Q: The target is a Cupin 2 conserved barrel domain-containing protein from Sphingomonadales: MQAMNDESPLPAPAPARKRMALFRAGEGVALDHETMPFEGIDAATMAGLGRIMASGPKAADASHTTILFQSGGEDGVSLSHAWFKTGFISPRHSHNADCIYYILAGEARFGSARLGPGDGIFVPADQAYVLEVGDAGCELLEFRNAAQFNIHFKGNDEAHWEKVAQSYTRHMPQWEAEIPPSQR

The starting design is a 72-residue minibinder: REELIRRARDAYERFLRASSSSSDSDVTDDEKRAAADFFNLFVDRARGGPDEDRLEFALDLFIAALRAMQRR

A model of the two together, with the target as the first chain:
């Protein structure tokens, strides 16, 4: 049969049996849009993403997220390490998985809550939030009860997109030389 | 650089064809305009600077956003 119908609506297979697995330093891979696909991109969100990209040539350097572990399949868990550089502000968004964030170094702000090393926050599936970071940036772990999960932009207005873009433009010149807060 | 522009154009043209010919498409005129604006921003960025790694990020973002806009 032709592979053109790989997306056929066959019944989902039974979840694979989970196994003990090690993951080693240096073996992680960059987070990509296959692991974290966008959902709900409307015209305003598309324009907002464009404004962030227009903030400067190195807008992508604002953050670095590495998947440390993913259990197989669409059911399971994932663990990522993220480094958010000074001036990082997220668009307001949610994920369709429960999330636990644990601060390794620096400072994160989830809305009005300020978190330092050893602090954490649980964000349930579909709850929208904004992440900002402190003056030295932030390193954190992201645990999710899914191996793949969405990012869904919600409740952003023009002022918030502009706040993100302006912060990126202001801080971008220092990002190339910025080191992680754990190494300071 | 020209390869990244070609990939962006190919993705954008596929988006336009799918959006105009599919009875399942709910992509609005405002959404099509936003996609066009992003495409033009990408081309302007690619012509104005040599930073290929950052252009690849922008291309991946554009493609992912187009796919998400077309869903349902």

Where do they meet?

A: The binder's second and third helices face a largely hydrophobic site. The target contributes helical residues such as Ala43, Met46, Leu49, Met53 and Ala60, and loop residues such as His33, Phe38, Ile41 and Pro57. All structures and binding effects here are predictions, drawn from evaluating computer-built interfaces rather than from measurement.

Q: The first trial is Ala34Ser/Phe38Arg. The binder's Ala34 rests on target Ala43 and Met46, and its Phe38 on target Met46, Leu49, Gly50 and Met53. What is the verdict?

A: Unfavourable; predicted binding drops sharply, and no reliable pose emerges. Burying a charge and a hydroxyl against nonpolar surface is probably costly, though their effects cannot be separated.

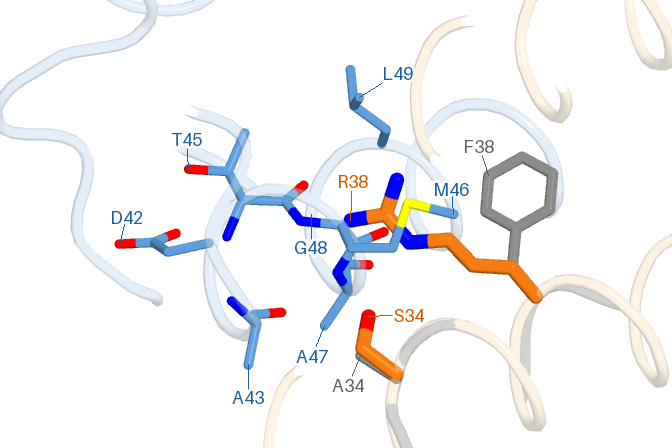
Phe38Arg and Ala34Ser laid onto the earlier pose near target Ala43, Met46 and Leu49, with old side chains gray, new ones orange and target residues blue. Only one of the repeated predictions is pictured each time, with dashes for its possible hydrogen bonds; the text counts only contacts that most of the models share.

Q: The binder's Arg45 hydrogen-bonds to the backbone of target Met53. How does Arg45Val change binding?

A: It erodes predicted binding severely. The binder docks differently, and valine makes no lasting contact. It cannot form that bond, but this alone need not explain the loss.

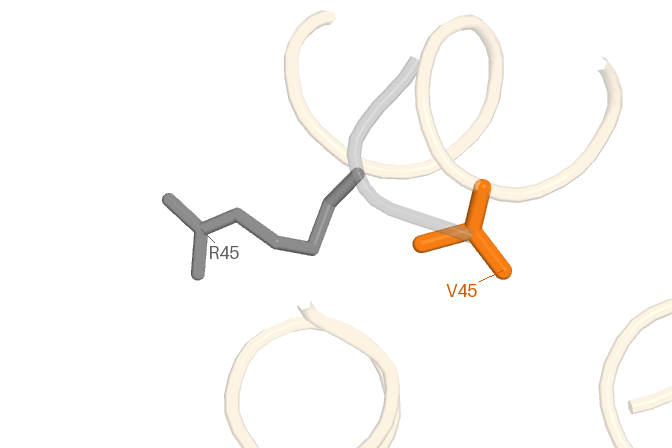
Arg45Val, with the old binder laid onto the new pose and no target residue close enough to draw.

Q: The binder's Asp51 lies in a loop with no stable target contact, while its Ala65 sits against target Phe38 and Met46. Does Asp51Glu/Ala65Asn make a weaker binder?

A: Yes, far weaker in prediction, with no trustworthy pose. A larger, polar amide in a snug hydrophobic spot is the likelier culprit, although it is not tested alone.

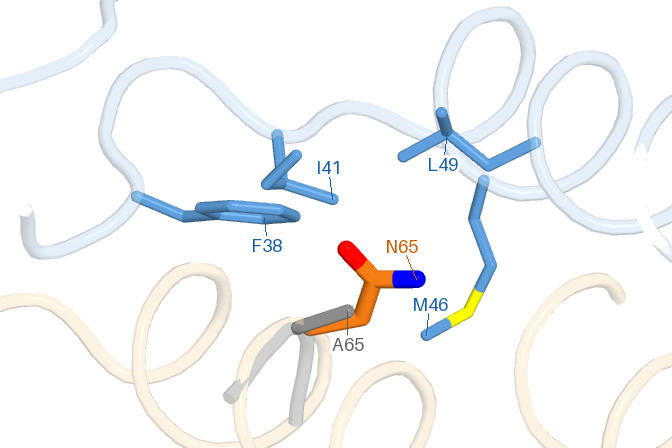
Ala65Asn beside target Phe38, Ile41, Met46 and Leu49.

Q: With Phe38Thr, replacing the binder ring that spans target Met46 to Met53, would binding suffer?

A: Yes, it is predicted to suffer. Threonine reaches only Met46. The binder's Phe42 and Ala58 pick up target Met53, but its Arg45 and Phe57 lose that residue, and its Phe62 loses Met46. The position seems to need a large nonpolar side chain.

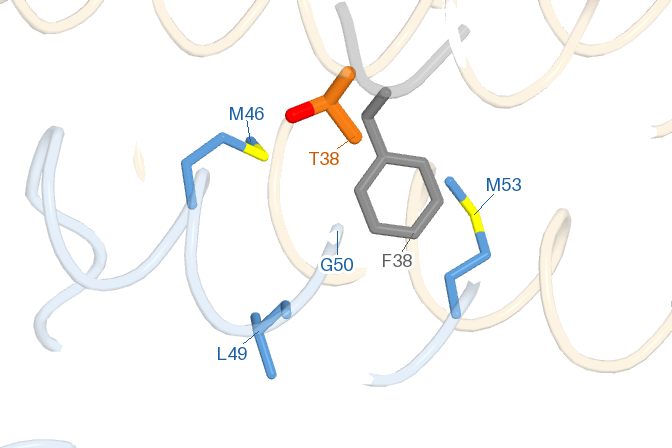
Phe38Thr with target Met46, Leu49, Gly50 and Met53.

Q: What does Ala65Phe do to the interaction, at the binder alanine facing target Phe38 and Met46?

A: It loosens the modelled interaction drastically, leaving no dependable pose. Phenylalanine is hydrophobic, so the likely problem is room, which would also fit the asparagine result.

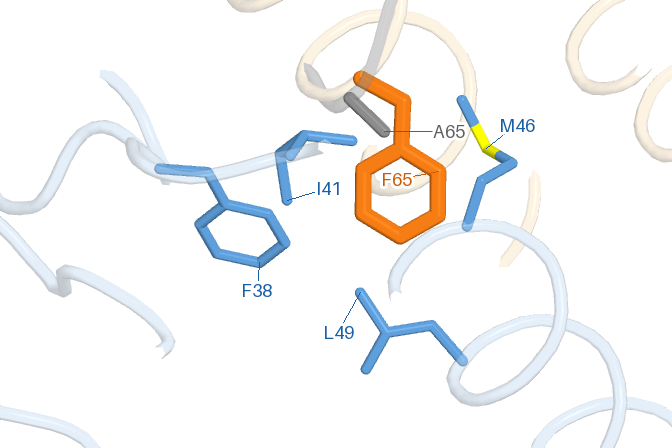
Ala65Phe among target Phe38, Ile41, Met46 and Leu49.

Q: The binder's Phe57 touches target Met53 and Ala60, and its terminal Arg72 has no regular partner. What verdict does Phe57Tyr/Arg72Lys get?

A: Favourable; predicted binding goes up, and this becomes the working design. Tyr57 keeps Ala60 but loses Met53, while Lys72 stays free. A hydroxyl may suit a partly exposed ring, but the contacts do not explain the gain, and neither mutation can claim it alone.

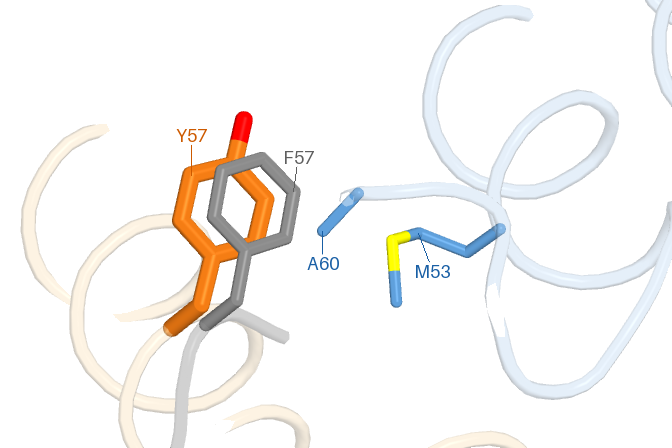
Phe57Tyr near target Met53 and Ala60.

Q: The binder's Ala34 meets target Ala43 and Met46, and its Met69 meets target Ile41 and Met46. How does Ala34Met/Met69Val affect binding?

A: It erodes computed binding heavily, and the pose becomes uncertain. Methionine may crowd the close approach at 34, valine may fall short at 69, or both.

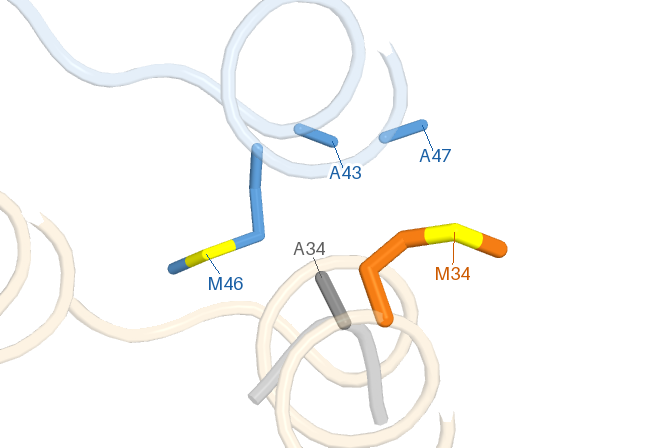
Ala34Met against target Ala43, Met46 and Ala47.

Q: In the working design, Leu61 lies against target Phe38, and Arg71 hydrogen-bonds to that same residue's backbone. Is Leu61Phe/Arg71Lys a weaker binder?

A: Yes, it is expected to be weaker. The new ring keeps target Phe38 and adds Leu49, but Lys71 holds no contact. The lost hydrogen bond may outweigh the extra packing, or the ring may fit poorly.

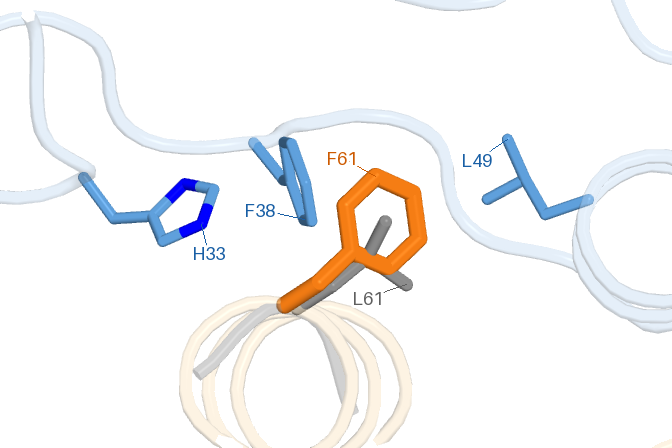
Leu61Phe with target His33, Phe38 and Leu49.

Q: The binder's Glu31 rests on target Asp42 and Ala43, and its Ala35 grazes target Met46. Would binding suffer with Glu31Leu/Ala35Lys?

A: Yes, badly by prediction, and no convincing pose is found. Leucine removes a polar group at the site's edge, while lysine puts bulk and charge near Met46; either could be responsible.

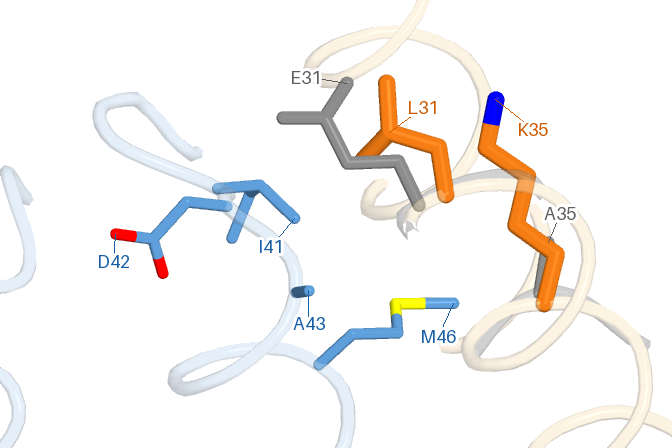
Glu31Leu and Ala35Lys near target Ile41, Asp42, Ala43 and Met46.

Q: The binder's Leu66 only brushes target Met46. What does Leu66Ala do to the interaction?

A: It loosens the predicted interaction. Alanine still brushes Met46, while the binder's distant Arg54 loses its salt bridge to target Asp61 and moves away from target Lys58. The local contacts explain little; leucine may support the binder's own fold.

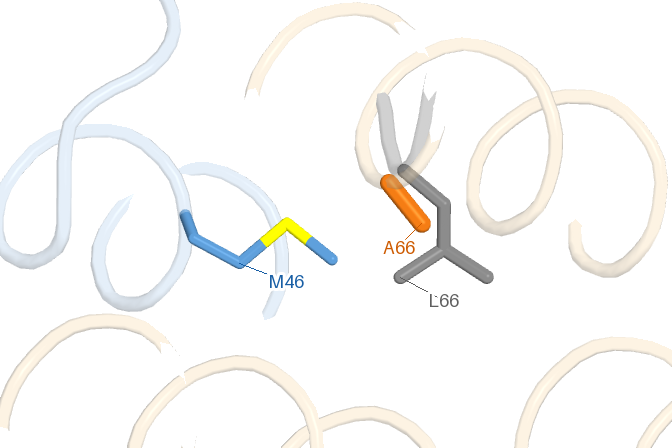
Leu66Ala beside target Met46.

Q: What is the verdict on Arg45Leu, at the binder arginine bonded to target Met53's backbone?

A: Unfavourable; computed binding falls steeply. Leucine finds no steady partner and the pose shifts, separating binder Arg54 from target Lys58 and binder Ala64 from target Phe38. As with valine, the damage may come from the repositioning.

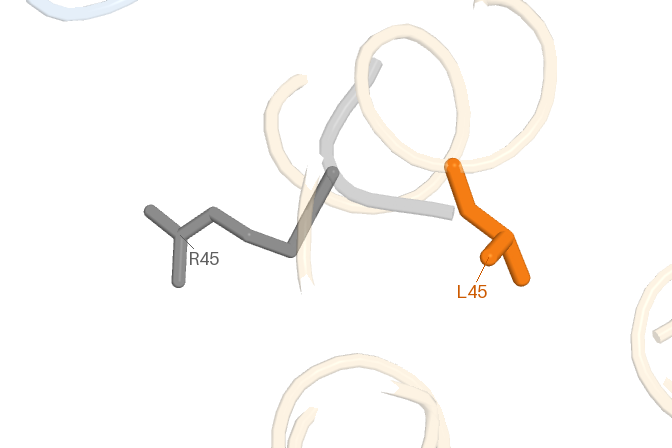
Arg45Leu, with the old binder laid onto the new pose and no target residue within drawing range.

Q: How does Arg45Ile, replacing that same hydrogen-bonding arginine, change binding?

A: It leaves predicted binding about as is, and the working design keeps arginine. Isoleucine skims target Met53, while binder Arg54 gains target Pro57 and loses its salt bridge. The hydrogen bond therefore looks dispensable. Why isoleucine preserves the pose when valine and leucine do not is unclear.

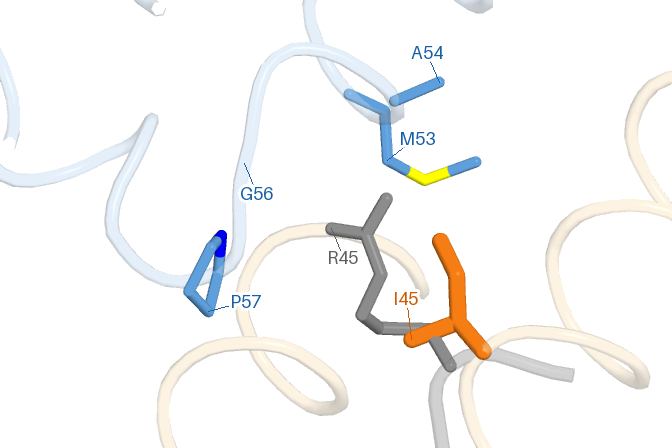
Arg45Ile near target Met53, Ala54, Gly56 and Pro57.

Q: The binder's Ala34 contacts target Ala43 and Met46; its Arg54 pairs with target Asp61 but lies near the like-charged Lys58. Does Ala34Gly/Arg54Ala weaken binding?

A: Yes, the prediction is weaker. Gly34 only grazes Met46, and binder Glu31 loses Ala43. Ala54 settles on target Pro57, binder Asp51 pairs with Lys58, and binder Ala58 meets target Met53. Glycine's missing methyl and poor helix propensity may outweigh those gains, though its effect is not isolated.

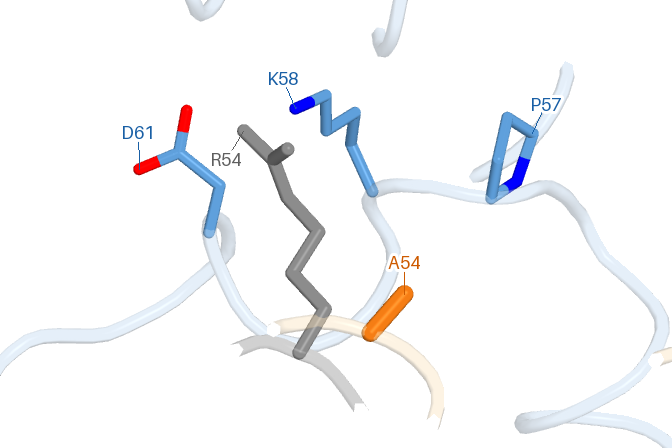
Arg54Ala with target Pro57, Lys58 and Asp61.

Q: Would binding suffer with Leu66Phe/Arg71Glu? The binder's leucine skims target Met46, and its arginine bonds to target Phe38's backbone.

A: Yes, it is predicted to suffer greatly. Phe66 now presses on Met46, but binder Phe62 loses it, so one contact merely replaces another. Glu71 makes none, plausibly because a carboxylate cannot donate a hydrogen bond to a backbone carbonyl.

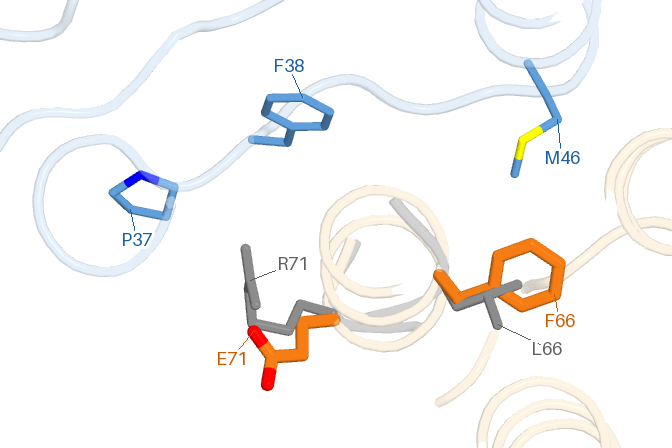
Arg71Glu and Leu66Phe near target Pro37, Phe38 and Met46.

Q: The binder's Glu31 lies on target Asp42 and Ala43, and its Asp60 lightly touches target His33. What does Glu31Phe/Asp60Glu do?

A: It greatly loosens the modelled interaction. Glu60 still just touches His33, and Phe31 adds target Ile41 and Met46. However, binder Ala34 slips from target Ala43 to Ala47, binder Leu41 loses target Gly50, and binder Met69 loses Met46. The ring may wedge its neighbours out of place.

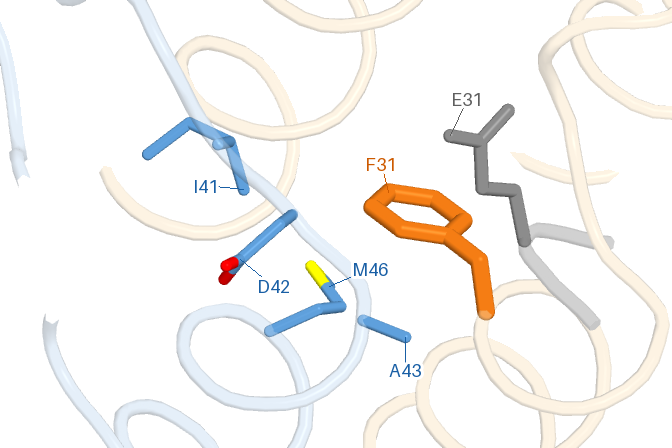
Glu31Phe with target Ile41, Asp42, Ala43 and Met46.

Q: The binder's Ala58 makes only glancing contact with target Met53. What verdict would you give Ala58Trp?

A: Favourable; predicted binding rises, and the mutation joins the working design. Tryptophan covers target Ile52, Met53, Ala59 and Ala60. Binder Phe42 gains Met53, binder Leu61 gains target Leu49, and binder Arg54 trades its salt bridge for contact with Ala60. The indole apparently fills hydrophobic space that alanine leaves empty.

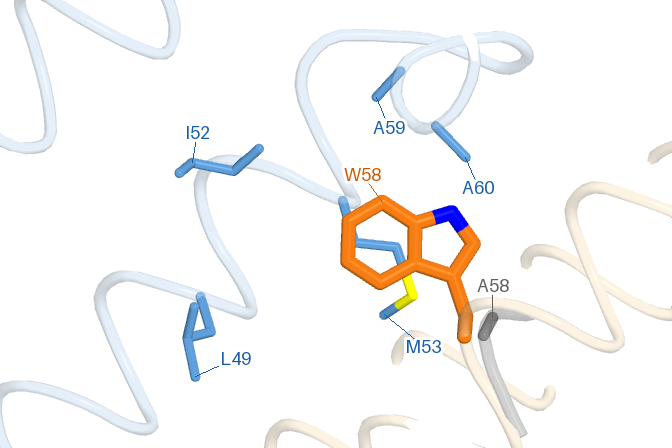
Ala58Trp among target Leu49, Ile52, Met53, Ala59 and Ala60.

Q: The binder's Gly48, in its second helix, has no persistent target contact. How does Gly48Ala change binding?

A: It leaves computed binding essentially as is and is not kept. Alanine does not engage the target either, which probably explains the indifference.

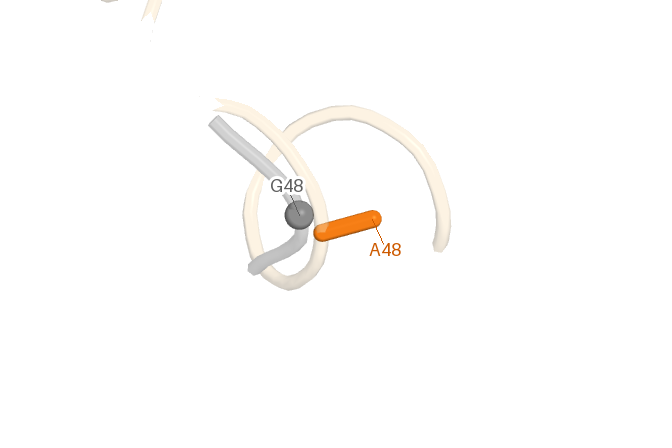
Gly48Ala, with no target residue near enough to draw.

Q: Which design is best overall?

A: The one carrying Phe57Tyr/Ala58Trp/Arg72Lys. It is predicted to bind far better than the start, with a confidently modelled interface: REELIRRARDAYERFLRASSSSSDSDVTDDEKRAAADFFNLFVDRARGGPDEDRLEYWLDLFIAALRAMQRK

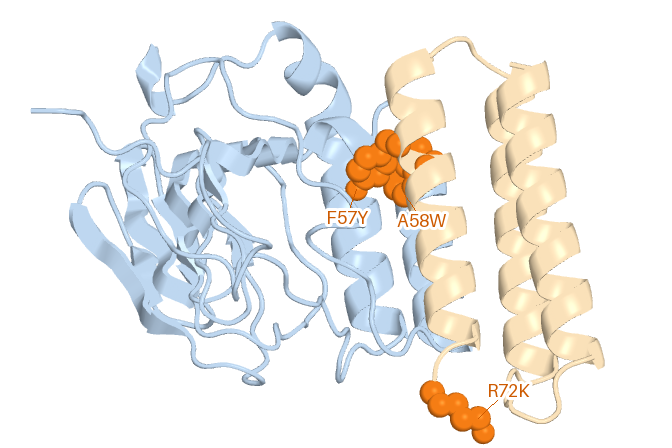
The final complex, with the target pale blue, the binder pale orange and side chains that differ from the start as orange spheres.

Q: What does this target want from a binder?

A: The predictions favour hydrophobic coverage matched to the available room. Large aromatics suit binder position 38, over target Met46 through Met53, and position 58, where tryptophan reaches from target Ile52 to Ala60. The binder's Phe42, Tyr57, Leu61, Phe62 and Met69 extend that surface. Alanine is favoured at binder positions 34 and 65, where the partners approach closely.

Around the edges, the predictions favour keeping the binder's Glu31, Leu66 and Arg71, the last bonded to target Phe38's backbone, though the evidence for 31 and 71 comes from paired mutations. Binder position 45 accepts arginine or isoleucine, but not valine or leucine, and the salt bridge from binder Arg54 appears optional. They argue against polar groups in the hydrophobic centre, bulk in its tight spots, and added contacts that displace existing ones.